Recognition of an ASCH domain-containing protein by an antibody Fv

The target was an ASCH domain-containing protein from Geodermatophilaceae, possibly a single domain of it. Its site spanned several strands, adjoining loops and part of a helix.

Target sequence: MIVEIVTGADERPEARVVDVDDLGSLHLALGVVTDEEAAEALERSGLGRLQDAETAFLDVAALRAAAEPRATAGNWTTRWDEMIAGARAQGWLSDDGAKLQVHVESAAGA

Starting Fv: VH: QVQLVQSGAEVKKPGASVKVSCKASGYDFTDYNIHWVRQAPGQGLEWMGRIMPLFAQTKYAPRLQDRVTMTRDTSTSTVYMELSSLRSEDTAVYYCARKEGIKGLDYWGQGTTVTVSS VL: DVVMTQSPLSLPVTLGQPASISCKSSQSLVSDKGDTYLHWFQQRPGQSPRRLIYKVSNRASGVPDRFSGSGSGTDFTLKISRVEAEDVGVYYCMQNGPSLSTFGQGTRLEIK

Modelled complex:
Amino acid sequence: MIVEIVTGADERPEARVVDVDDLGSLHLALGVVTDEEAAEALERSGLGRLQDAETAFLDVAALRAAAEPRATAGNWTTRWDEMIAGARAQGWLSDDGAKLQVHVESAAGA
Amino acid sequence: QVQLVQSGAEVKKPGASVKVSCKASGYDFTDYNIHWVRQAPGQGLEWMGRIMPLFAQTKYAPRLQDRVTMTRDTSTSTVYMELSSLRSEDTAVYYCARKEGIKGLDYWGQGTTVTVSS
Amino acid sequence: DVVMTQSPLSLPVTLGQPASISCKSSQSLVSDKGDTYLHWFQQRPGQSPRRLIYKVSNRASGVPDRFSGSGSGTDFTLKISRVEAEDVGVYYCMQNGPSLSTFGQGTRLEIK
């Protein structure tokens, strides 16, 4: 599952949740956008915020609301719970479970 | 209204420690990183380090890494900077500042004067 | 460590005239994504610093349009088109690296 910032249909950068059935490596991927455009698009979507050039915080409830309606894997809810549990164990989930820390990756690798 | 309110001035002897507080209000405390910056008398600004309050993750300036500790209390929306093994050159005004994502430091505390004298 | 070097360190200016402050980094500040995290701050006498410019050229909210920033790579400039009495203070550039941040040594602006 990837939160992706790319140029949208109106040439306005948009945040999108892609690969919703792949719960193995959650991160923020920047397309051909500036970091200021990415920060604005991410906040506008309600999915999260950029904390710095390498780190973003995602809203867990907003991420699930964006991904779950498009999920096709029959065990998706179990795998989602496993992803959240793994993030808590590794220290990437806030104590109240509301926020996830994710790494920001460049478009060059995508 | 975003505010960062720091603890009062301190006078310390060499070899002691100091712990300065910075209380945030007017925003979601865990959404923003807090940086610490100090300024010796008549000198420029020196970056000390930062904390990510949501996870208590820290990065410190290498010159201070062995003596500085930053912590937070989310229940009181407060960050702390502790500097140990104080010397006279640690005499400075200590600032906390909030980082607005990629846009640098948008709000600053009023500063805390720490004087280290024998 | 990234070293930030400002010039001049002292800048006496006649009221109403332009001022220009240079900031040079010891290495390129351009990130892998092409972004440049170079900011400018003003510290008036007896006050905390305040943000003027972020990411080279973007004016912070409430900052007068007589302030502008420019530059790329290792060379950056803060300009004041017409200096006013309230502009007296010390100006700092700052870089936000992935692990560390550093300030320039400051430029003191005074009315002569």

Residues are numbered sequentially along each chain, with the binder's marked heavy or light. Initially, the heavy chain covered target F57 and its polar surroundings, while the light chain gathered around target D35 on the helix. All structures and effects on binding were computed rather than measured. Each mutant was made from, and compared with, the best design so far, called the reference.

Given heavy Y32D + light Y37F + light K55R, the model expected diminished binding. Heavy Y32 had rested against target R49, while light Y37 and K55 had held target D35 by a hydrogen bond and a salt bridge, respectively. Losing the light tyrosine's hydroxyl may have mattered, but the mutant could not be placed reliably, and no change was isolated.

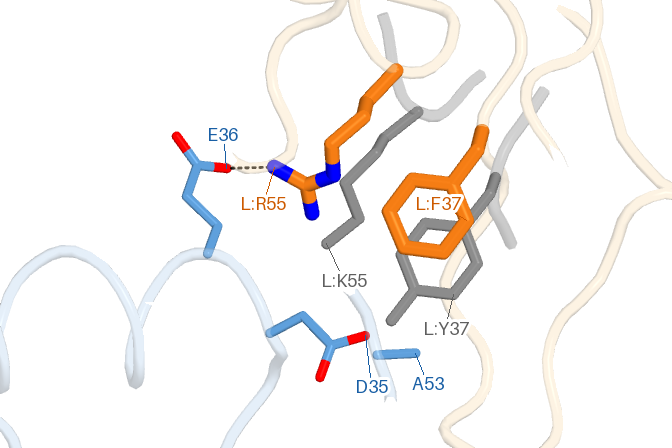
Light Y37F + light K55R are shown near target D35, E36 and A53, with old side chains gray, new ones orange and target residues blue. These views use one predicted model apiece and draw its polar contacts as dashes; a bond that most other predictions lack is treated as absent in the text.

The binder bearing heavy F55Y + I102Y was predicted to fall far below the reference. Heavy F55 had lain against target F57, Q101 and the W92 loop, and heavy I102 against target D35, E36 and D52. Either tyrosine might have crowded its site, although no dependable structure emerged to show this.

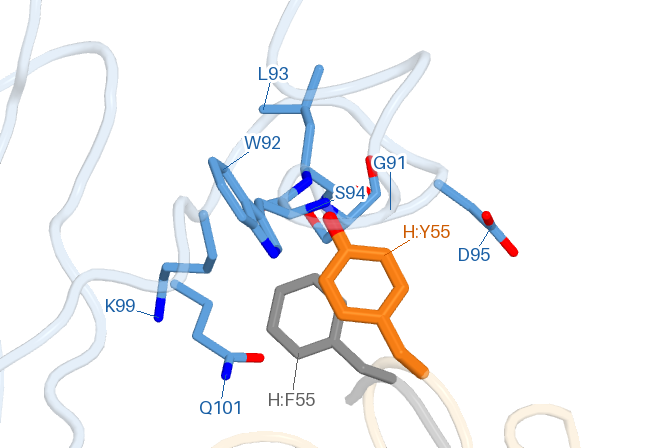
Heavy F55Y is overlaid on the reference pose beside target W92, L93, S94 and Q101.

Light K33R likely favored complex formation, according to the model, and the mutant became the reference. The lysine had leaned on target L30 and S106. Arginine kept the former contact, formed a salt bridge with target D35, and hydrogen-bonded to target S106 and the A53 backbone. Its branched guanidinium, able to serve several partners, apparently outweighed the lost links from heavy N33 to target Q51 and light K55 to target D35.

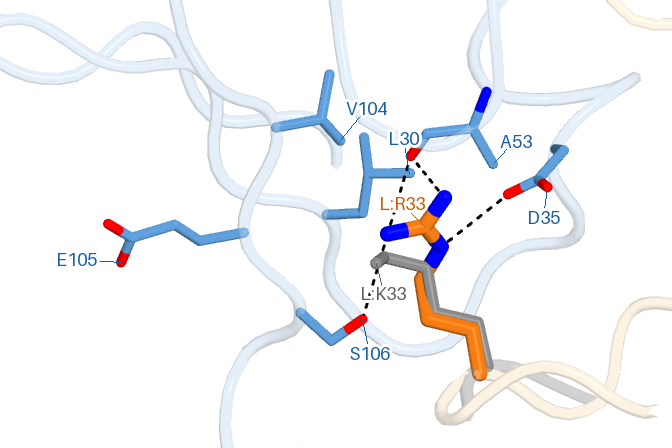
Light K33R is shown among target L30, D35, A53 and S106.

With heavy M52Y, the model expected greatly diminished binding. The flexible methionine had fitted against target T55 and F57. A rigid ring was plausibly too bulky there, though the mutant's placement remained uncertain.

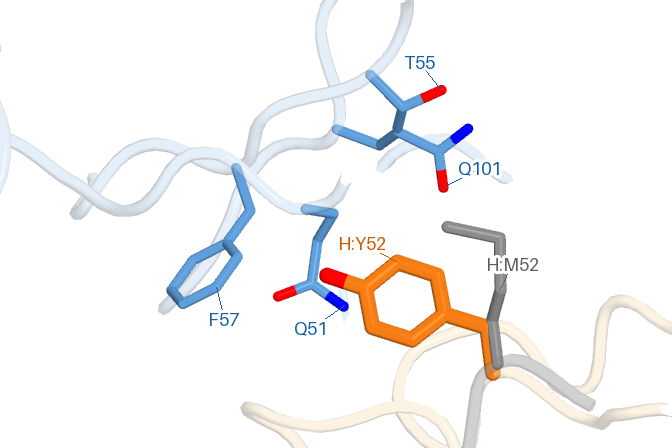
Heavy M52Y is shown near target T55, F57 and Q101.

The binder bearing heavy I102H performed like the reference in the prediction and was not kept. Isoleucine had touched target D35, E36, L50 and D52, whereas histidine met only D35. Heavy N33 and light K55 regained their polar links as light R33 lost its hydrogen bonds, suggesting an even trade.

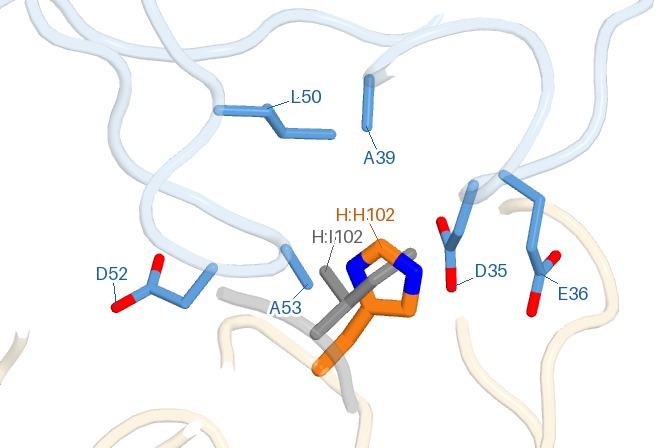
Heavy I102H is shown with target D35, E36, L50 and D52.

Heavy M52Q + I102V was predicted to disfavor complex formation. Glutamine stayed against target F57 but left T55, and the shorter valine no longer reached target E36 or L50. Light R33 also lost its polar bonds, though light K55 recovered its salt bridge. Looser packing may have contributed, but neither change was tested alone.

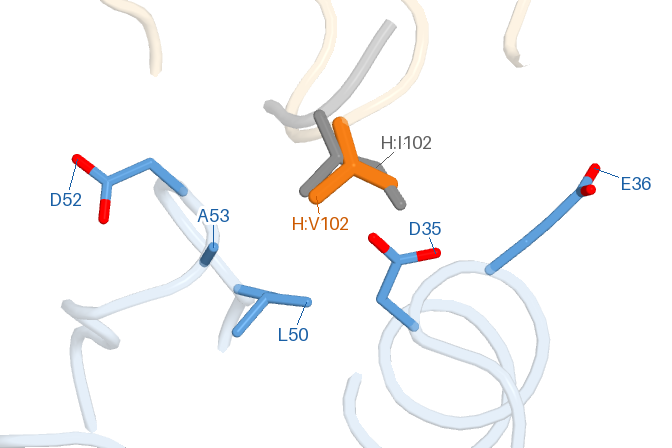
Heavy I102V is shown beside target D35, E36, L50 and D52.

Given heavy F55L + heavy I102H + light D35Y, the model expected essentially unaltered binding, and the reference stood. Leucine kept the phenylalanine's partners except target L93, and histidine lay against target D35, D52 and A53. The tyrosine only grazed the surface, but removed a negative charge beside target D35. That relief, with new polar bonds from heavy D31 and N33, perhaps offset the lost packing.

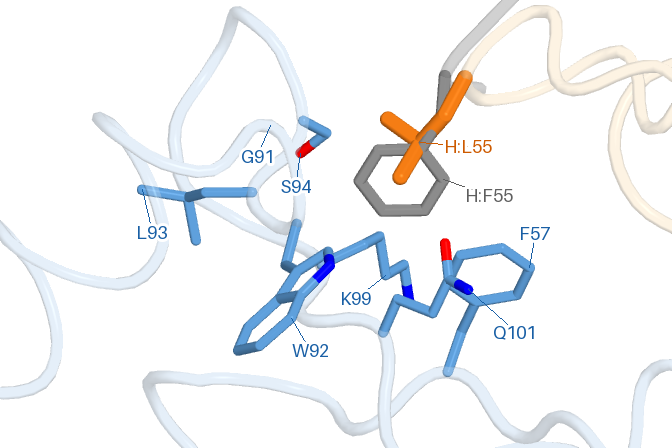
Heavy F55L is shown near target F57, W92, S94 and Q101.

The binder bearing heavy N33E was predicted to match the reference and was set aside. Asparagine had scarcely reached target Q51. The longer glutamate hydrogen-bonded to it but brought a like charge near target D52, which may have cancelled the benefit.

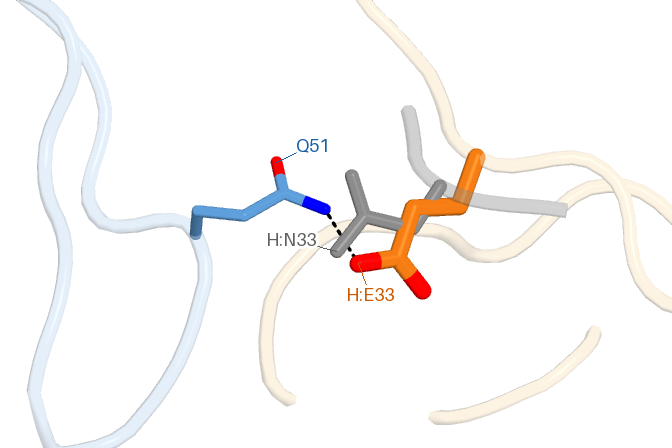
Heavy N33E is shown with target Q51.

Heavy N33M + light R33K + light Y37L strongly disfavored complex formation in the model, which found no convincing arrangement. Heavy N33 had made little contact, whereas light R33 and Y37 had both bonded to target D35. Disruption around that carboxylate was a plausible cause, although the changes could not be separated.

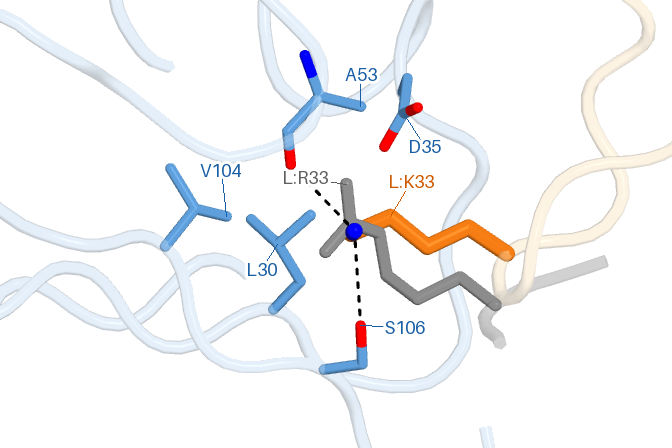
Light R33K is shown near target L30, D35, A53 and S106.

Given light S31N, the model expected improved binding, and the change was carried forward. Serine had made no lasting contact, while asparagine hydrogen-bonded to target D35. Its extra reach presumably brought a neutral donor within range of the carboxylate.

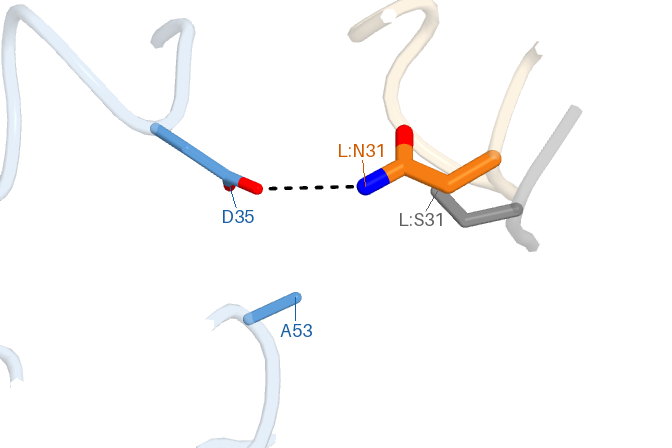
Light S31N is shown beside target D35 and A53.

The binder bearing heavy Y32R + L54Y + F55I was predicted to underperform the reference by a wide margin. The arginine replaced a ring that had lain on target R49, inviting repulsion, and the other changes reshaped the surface covering target F57 and S94. Without a trustworthy structure, both explanations remained conjecture.

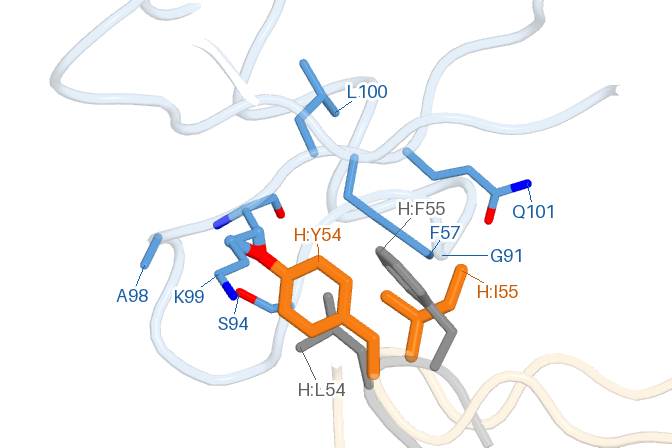
Heavy L54Y + F55I are shown near target F57, S94, K99 and Q101.

Heavy F55N + heavy I102V + light D35N likely favored complex formation, by the model's estimate, and gave the new reference. Heavy N55 traded aromatic packing for hydrogen bonds to target Q101 and the G91 backbone, while valine lost contact with target E36. Light N35 replaced a like charge beside target D35 with a hydrogen bond. Elsewhere, heavy D28 and T30 engaged target K99, and heavy framework residue R72 paired with target D95. Better polar complementarity was a reasonable explanation, but no single change could be credited.

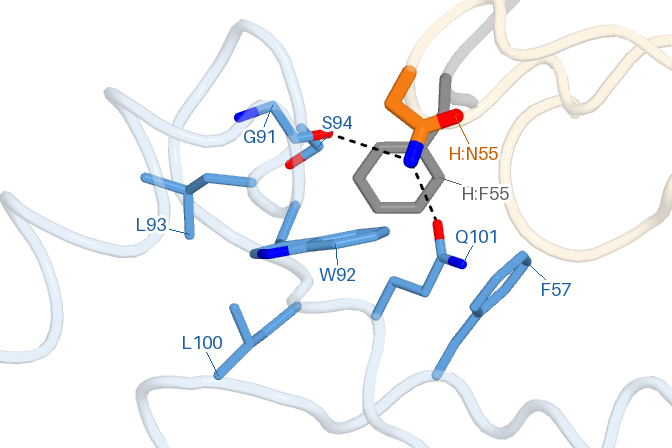
Heavy F55N is shown with target F57, G91, W92 and Q101.

With heavy D28K, the model expected about the same binding, so the aspartate stayed. Its salt bridge to target K99 vanished, as did the bonds from heavy T30 and D31 to that residue, and the new lysine found no steady partner. Hydrogen bonds gained between heavy N33 and target Q51 and D52 may have compensated.

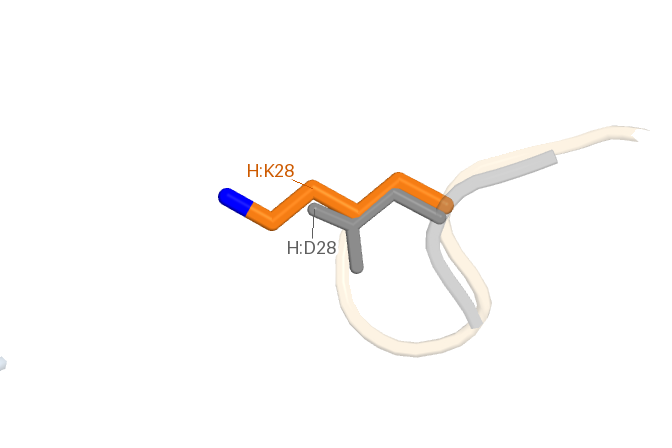
Heavy D28K is shown with the old binder overlaid on the new pose and no target residue near enough to draw.

The binder bearing heavy M52Q + V102I was predicted to outperform the reference and replaced it. Methionine had simply touched target F57 and Q101, whereas glutamine kept the former contact and hydrogen-bonded to the latter. Isoleucine recovered target E36. Heavy M52Q had earlier accompanied a decline, so either its value depended on its neighbors or the choice of isoleucine over valine mattered more.

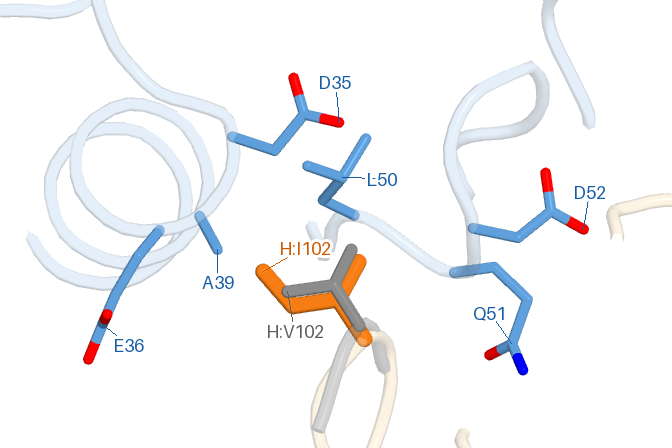
Heavy V102I is shown among target D35, E36, L50 and D52.

Light P98S was predicted to leave complex formation largely unaffected and was not adopted. Serine kept proline's contact with target E54 and added a hydrogen bond, while light Y37 lost its packing against target D35. The new bond may merely have replaced one to water.

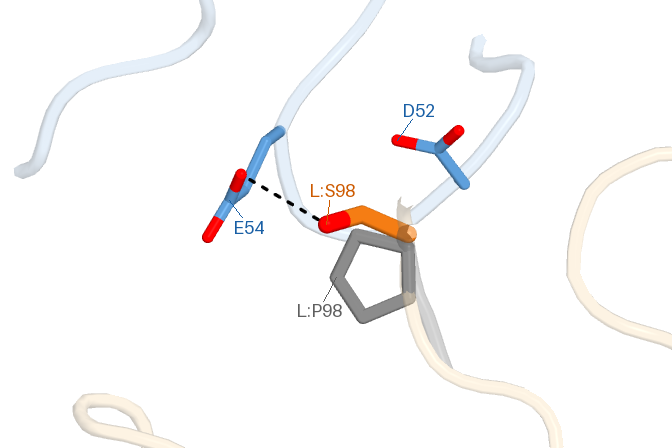
Light P98S is shown near target D52 and E54.

Given heavy K99L + light N31E + light R33K, the model expected diminished binding. Leucine could not keep the hydrogen bond to the target Q51 backbone. Light E31 lost hold of target D35, light K33 retained only packing against target L30 and S106, and light N35 lost its hydrogen bonds too. The returning light K55 salt bridge apparently could not make up for this thinner network.

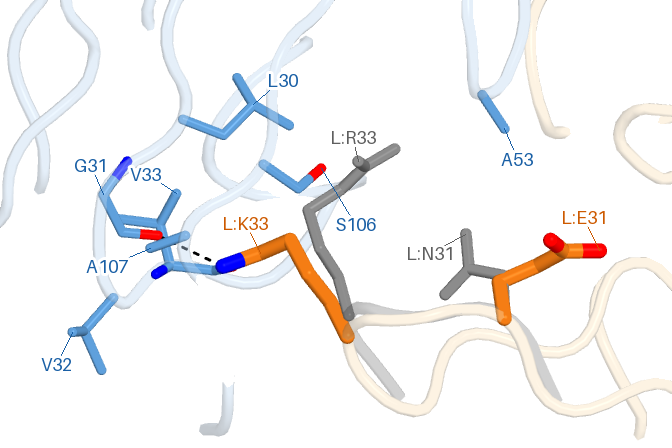
Light N31E + R33K are shown with target L30, A53 and S106.

The binder bearing heavy L54F underperformed the reference in the prediction. Phenylalanine kept leucine's contacts with target F57, S94 and K99 and spread onto W92, L93, L100 and Q101. However, heavy Q52 came away from target F57, and heavy Q57 from target W92, suggesting that the ring gained surface at its neighbors' expense.

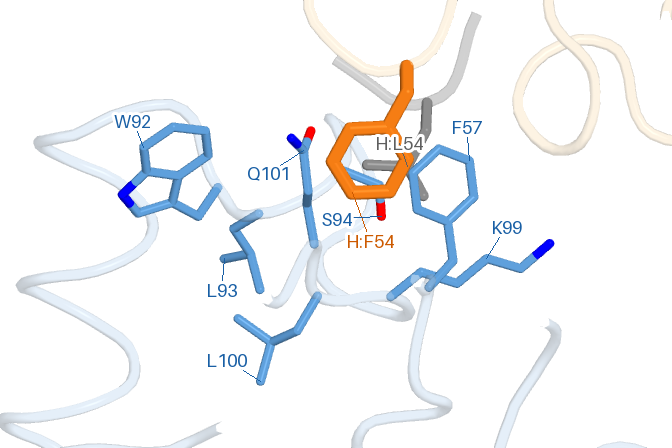
Heavy L54F is shown beside target F57, W92, S94 and K99.

The best design overall carried heavy M52Q + F55N and light S31N + K33R + D35N. Its predicted binding was far better than that of the starting Fv, and its interface was modelled with confidence.

Final Fv: VH: QVQLVQSGAEVKKPGASVKVSCKASGYDFTDYNIHWVRQAPGQGLEWMGRIQPLNAQTKYAPRLQDRVTMTRDTSTSTVYMELSSLRSEDTAVYYCARKEGIKGLDYWGQGTTVTVSS VL: DVVMTQSPLSLPVTLGQPASISCKSSQSLVNDRGNTYLHWFQQRPGQSPRRLIYKVSNRASGVPDRFSGSGSGTDFTLKISRVEAEDVGVYYCMQNGPSLSTFGQGTRLEIK

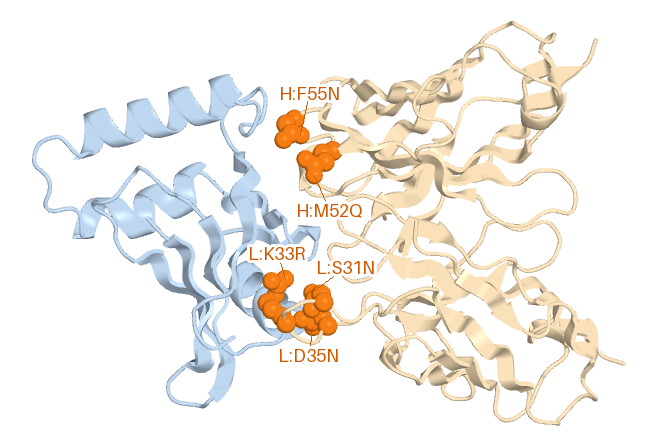
The whole final complex is shown with the target pale blue, the binder pale orange and side chains that differ from the start as orange spheres.

The predictions favored surrounding target D35 with hydrogen-bond donors and positive charge: asparagines at light 31 and 35, arginine at light 33 and tyrosine at light 37. Beside them, isoleucine at heavy 102 supplied aliphatic packing between helix and strand. Around target F57, Q101 and G91, the preferred combination was leucine at heavy 54 flanked by amides at heavy 52, 55 and 57. Heavy D28 and D31 complemented target K99, heavy Y32 met target R49, heavy R72 paired with target D95, and heavy K99 held the target Q51 backbone.

The predictions argued against aromatic rings at heavy 52 and 54. Less directly, since the evidence came from combined changes, they discouraged acidic side chains near target D35, paired tyrosines at heavy 55 and 102, and replacement of heavy Y32 or light Y37. Heavy 28, heavy 33 and light 98 each tolerated a substitution without predicted benefit.